User: The target is a DUF982 domain-containing protein from Rhizobium: MQTIWKKPVTLALEGPDQWVVIQTTQAATWALVEDWPTEEGPALDRACAVCADVMSGKRNREEARQAFIDAAIEAGIPIKE
The starting minibinder is: SQAEVEEAEMTAFILIVQAGDLAGIERFLASFPELYIARMSALGELSGAEIERQARENHRFYERLYERLRRA

Model: Every structure and outcome here is a model's prediction, not an experimental finding.

User: Binder E6 grazes target Q26, I14 packs against target A52 and M55, and L69 against A52. How does E6D+I14G+L69A bind compared with the starting baseline?

Model: Far more weakly, by prediction, with no reliable pose. Shrinking I14 and L69 probably strips away hydrophobic packing, and glycine can destabilize a helix.

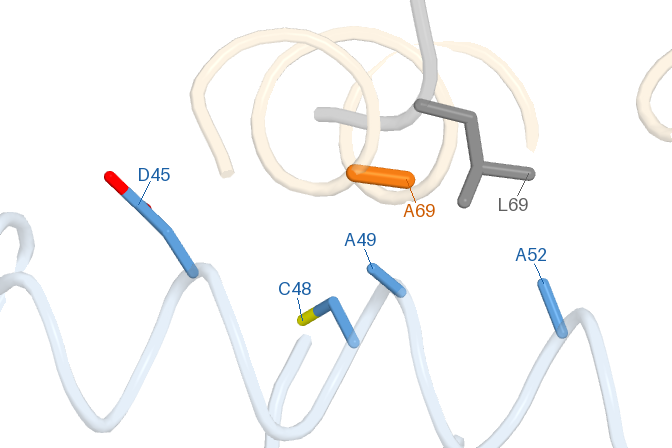
L69A near target C48, A49 and A52, with the old side chain gray, the new one orange and target residues blue. The close-ups each come from a single predicted structure, whose polar contacts are dashed; only those that persist from model to model count as bonds in the text.

User: Binder A3 and T11 skim target Q26 and M55 respectively; A23 has no steady contact. Is A3E+T11I+A23E expected to increase affinity?

Model: No, little change is expected, so the baseline stays. I11 packs against target M55 and binder E7 reaches target Q2, without evident net benefit.

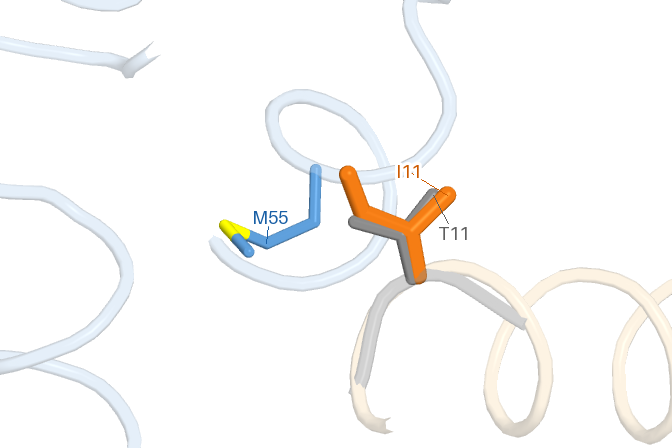
T11I beside target M55.

User: Binder N58 lies against target W30, A3 grazes Q26, and E52 lacks steady contact. Does A3R+E52R+N58H lose or gain affinity?

Model: It gains predicted affinity and becomes the baseline. Contacts hardly change, leaving the gain unexplained, though H58's ring may suit target W30. Later models of this arginine at position 3 show a backbone hydrogen bond with target Q26.

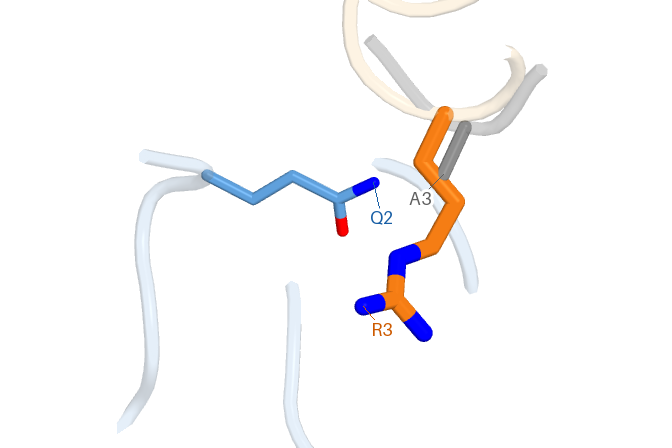
A3R near target Q2.

User: Binder T11 skims target M55; Y62 and E63 have no steady contacts. Is binding preserved, improved or reduced following T11I+Y62H+E63I?

Model: Improved, in the prediction, and all three substitutions join the baseline. Only I11 gains contact, a hydrophobic match for target M55. Yet the earlier variant containing T11I was neutral, so the credit is uncertain.

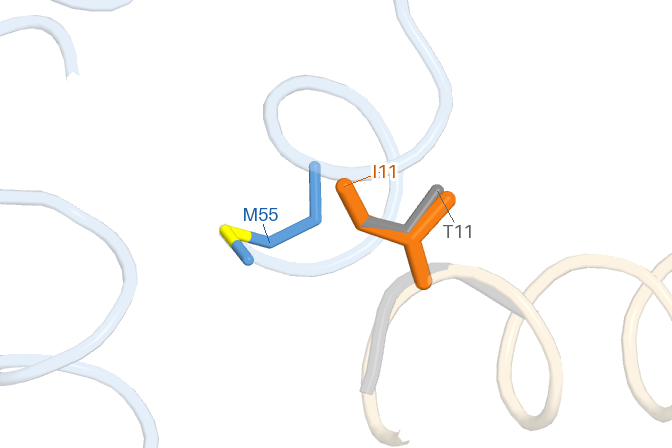
T11I next to target M55.

User: Binder I16, R39 and M40 make no steady target contact. Does I16L+R39A+M40I damage binding?

Model: It does; predicted binding suffers badly, and no dependable pose emerges. Contacts don't explain this, but these residues may support the binder's fold.

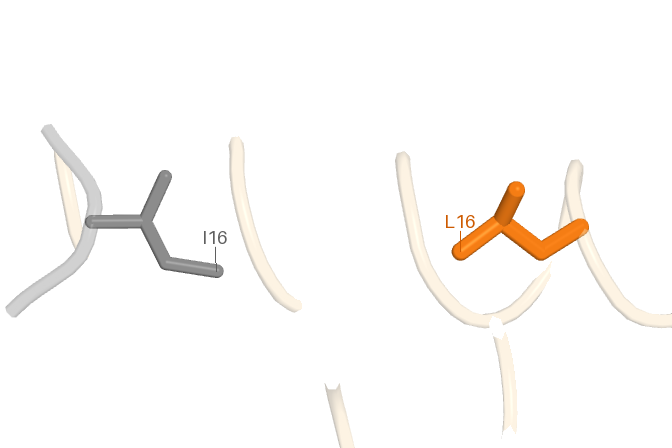
I16L overlaid on the baseline pose, with no target residue close enough to draw.

User: Binder E57 touches target W30, and F61 covers T29, W30, V33 and E34. R64 forms a salt bridge with E34 and hydrogen-bonds to V33's backbone. How does E57H+F61W+R64T compare?

Model: It is predicted to bind far more weakly. H57 and W61 add hydrogen bonds, but target E34 loses its salt bridges with both binder R64 and R60, which likely outweighs them.

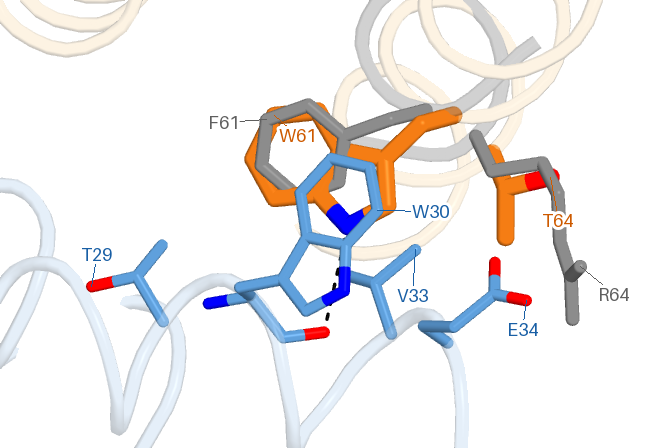
F61W and R64T near target T29, W30, V33 and E34.

User: Binder R3 has its backbone hydrogen bond with target Q26, H58 meets W30, and R39 lacks steady contact. Is R3E+R39L+H58N expected to raise affinity?

Model: No, a large decrease is expected, with no trustworthy pose. The starting design already had N58, and R39 has now changed in two variants that lose their pose, suggesting a structural role.

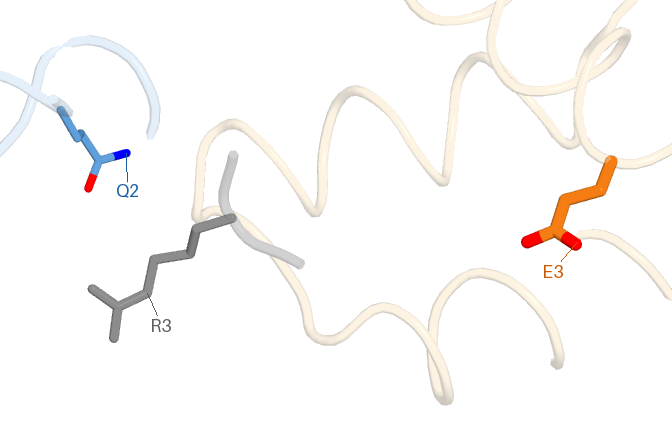
R3E overlaid on the baseline pose, near target Q2.

User: Binder L15 rests on target S56; S41 and S47 have no steady contacts. Does L15R+S41E+S47P lose or gain affinity?

Model: Neither, by prediction, and the baseline stands. R15 hydrogen-bonds to target S56's backbone, perhaps replacing the leucine's packing.

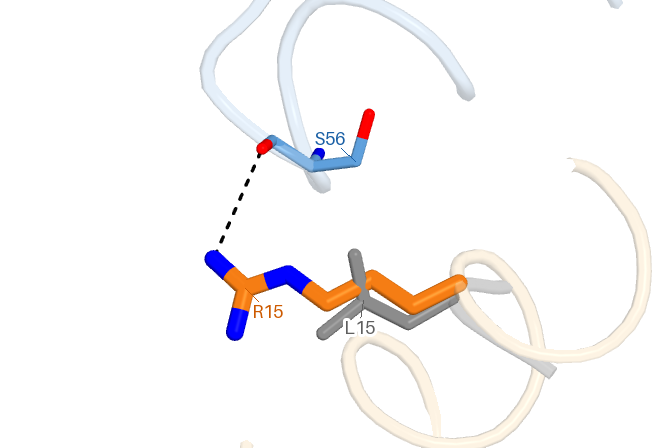
L15R beside target S56.

User: Binder E57 touches target W30, R68 contacts C48 and hydrogen-bonds to E39's backbone, and A72 skims D45 and A49. Is binding preserved, improved or reduced by E57D+R68L+A72H?

Model: Preserved, in the model; the baseline stays. D57 only grazes target W30, but L68 packs against V33 and C48, H72 against D45, R46 and A49, and binder R71 takes over the bond to E39. These gains may offset the losses.

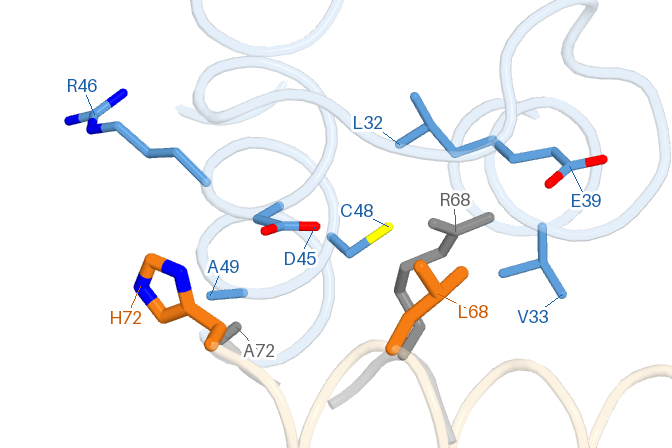
R68L and A72H near target V33, E39, D45, C48 and A49.

User: Binder R3 bonds with target Q26, H58 meets W30, and L35 lacks steady contact. Does R3E+L35V+H58Q damage binding?

Model: It doesn't; predicted binding is stable and the baseline unchanged. E3 merely brushes target Q26, while Q58 still meets W30. Tolerance of R3E here strengthens the suspicion that R39L drove the earlier collapse.

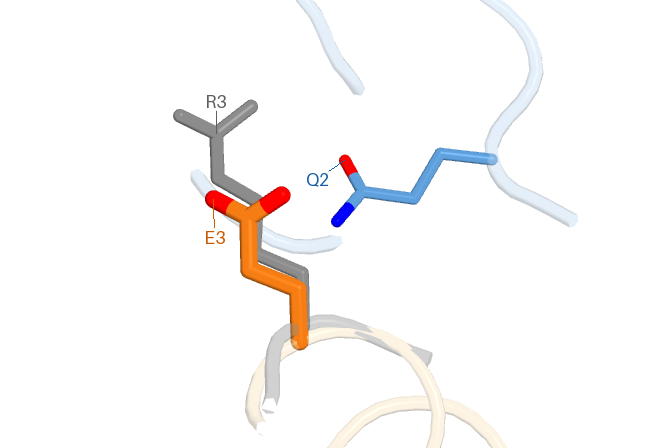
R3E near target Q2.

User: Binder E7 touches target Q26, M10 packs against Q26, T29 and M55, and R64 pairs with E34. How does E7F+M10W+R64E compare?

Model: Its predicted binding is much weaker. E64 puts a negative charge beside target E34, probably repelling it. F7 and W10 both contact target M55, but their bulk may explain why binder I11 and L15 lose their packing.

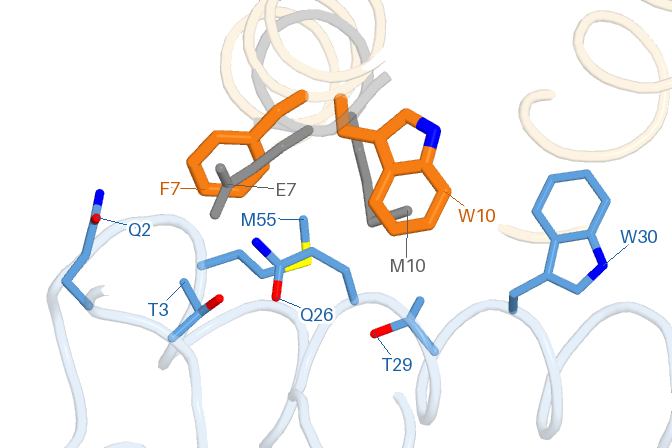
M10W and E7F near target Q26, T29, W30 and M55.

User: Binder M10 spans target Q26, T29 and M55, L69 touches A52, and E4 lacks steady contact. Should E4F+M10Q+L69M increase affinity?

Model: No, a large drop is expected. M69 still meets target A52, but Q10 keeps only Q26. A polar amide probably cannot replace methionine against T29 and M55.

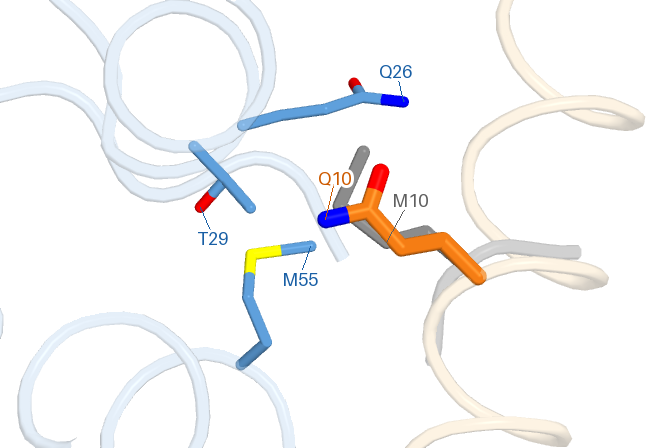
M10Q near target Q26, T29 and M55.

User: Binder I11 and I14 pack against target M55, I14 also against A52, and H58 against W30. Does I11S+I14H+H58V lose or gain affinity?

Model: It loses heavily in the prediction, and its pose is unreliable. Polar side chains likely suit this hydrophobic patch poorly, though V58 may contribute.

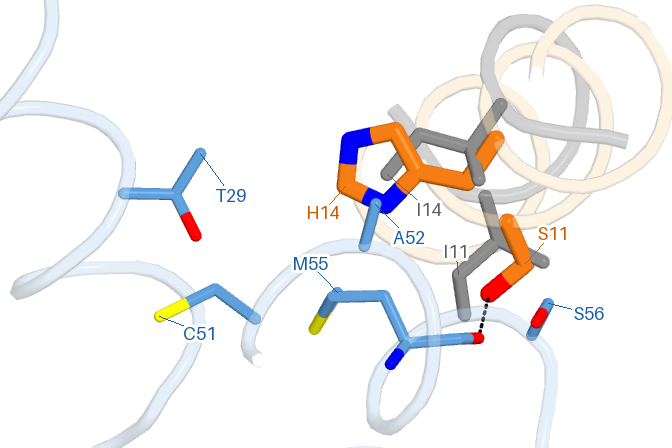
I14H and I11S near target A52, M55 and S56.

User: Binder E6 grazes target Q26, L15 touches S56, and F61 covers T29, W30, V33 and E34. Is binding preserved, improved or reduced after E6L+L15I+F61Y?

Model: Preserved, as modelled, so the baseline holds. I15 and Y61 keep those contacts, probably because they resemble the originals. Binder E7 and M10 slip off target Q26, and M10 off T29, without apparent cost.

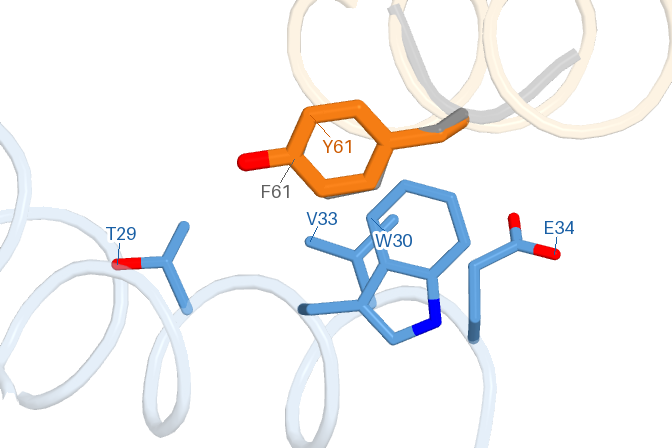
F61Y against target T29, W30, V33 and E34.

User: Binder L15 rests on target S56; A12 and L22 have no steady contacts. Does A12R+L15A+L22E harm binding?

Model: No, predicted binding is stable, and the baseline remains. A15 loses touch with target S56, suggesting that this contact matters little.

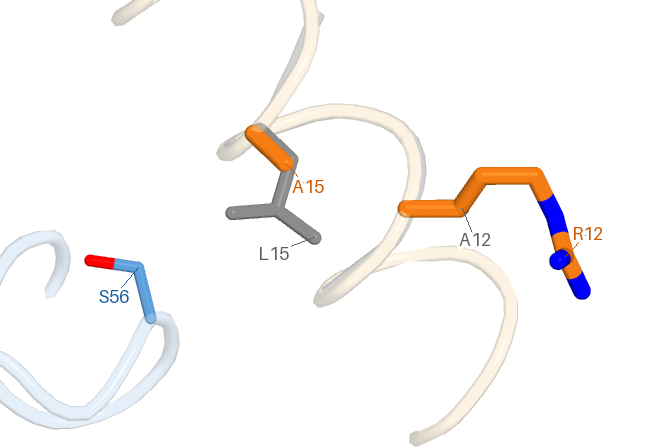
L15A and A12R, with target S56.

User: Binder E57 touches target W30; A12 and Q54 lack steady contacts. How does A12L+Q54L+E57Q compare?

Model: It is predicted to bind much like the baseline, which stays. Q57 still meets target W30, so the charge seems unnecessary.

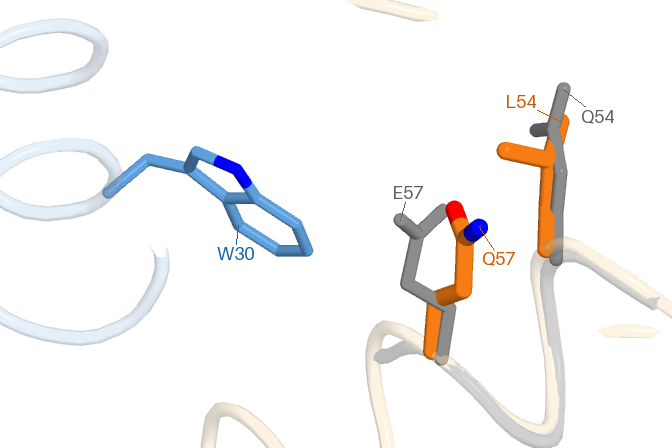
E57Q and Q54L, with target W30.

User: Binder R3 bonds with target Q26, M10 spans Q26, T29 and M55, and R60 forms a salt bridge with E34. Is R3Y+M10F+R60I expected to increase affinity?

Model: No, a steep decrease is expected. Y3 shifts to target M1, and F10 keeps methionine's partners, but I60 barely reaches E34. The lost salt bridge is a plausible cause, as is a rigid ring at position 10.

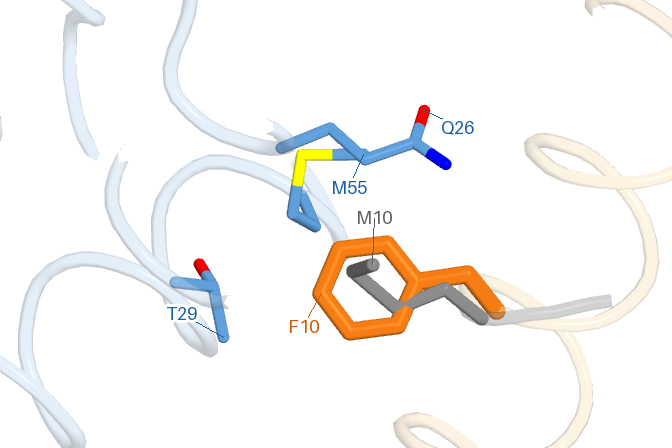
M10F near target Q26, T29 and M55.

User: Binder R3 bonds with target Q26, I11 meets M55, and F61 covers T29 and the W30, V33 and E34 patch. Does R3T+I11M+F61N lose or gain affinity?

Model: It loses much of its predicted affinity. T3 and M11 only graze the target, and N61 misses target T29. Binder H58 leaves W30, and R60 loses its bridge to E34. Removing the aromatic ring probably unsettles this whole patch.

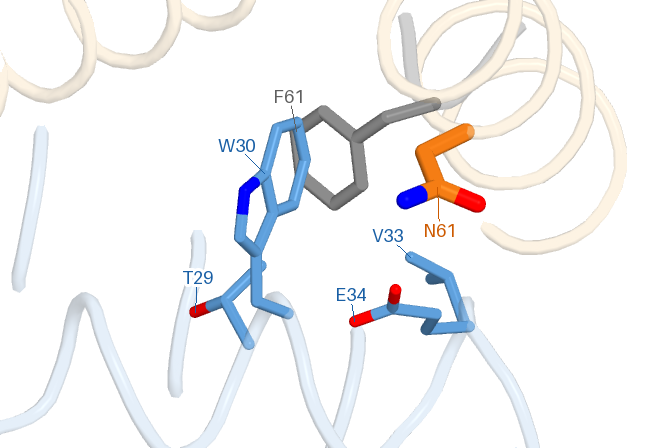
F61N near target T29, W30, V33 and E34.

User: Which design is best overall, and what does this target want?

Model: The best predicted binder carries A3R+T11I+E52R+N58H+Y62H+E63I: SQREVEEAEMIAFILIVQAGDLAGIERFLASFPELYIARMSALGELSGAEIRRQAREHHRFHIRLYERLRRA

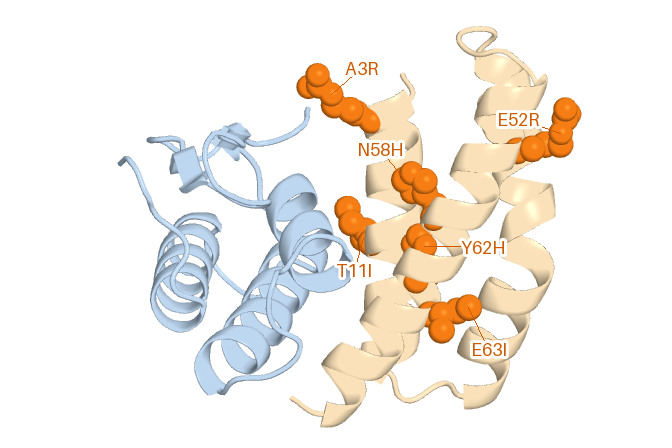
The final complex, target pale blue and binder pale orange, with side chains that differ from the start as orange spheres.

Because substitutions come in groups, individual roles remain inferences. On the binder's first helix, the predictions favor methionine at 10 and isoleucine at 11 and 14, around target M55 and A52. On its third helix, they favor phenylalanine or tyrosine at 61 against target T29, W30 and V33, and arginines at 60 and 64 for E34. The best design also keeps Q18 hydrogen-bonded to target D53 and S56, L65 on V33 and L69 on A52.

Binder positions 3, 15, 57, 58 and 68 tolerate some variation. The predictions argue against polar or aromatic replacements at 10, glycine or histidine at 14, asparagine at 61, losing either arginine beside target E34, and replacing binder R39, even though it makes no steady target contact.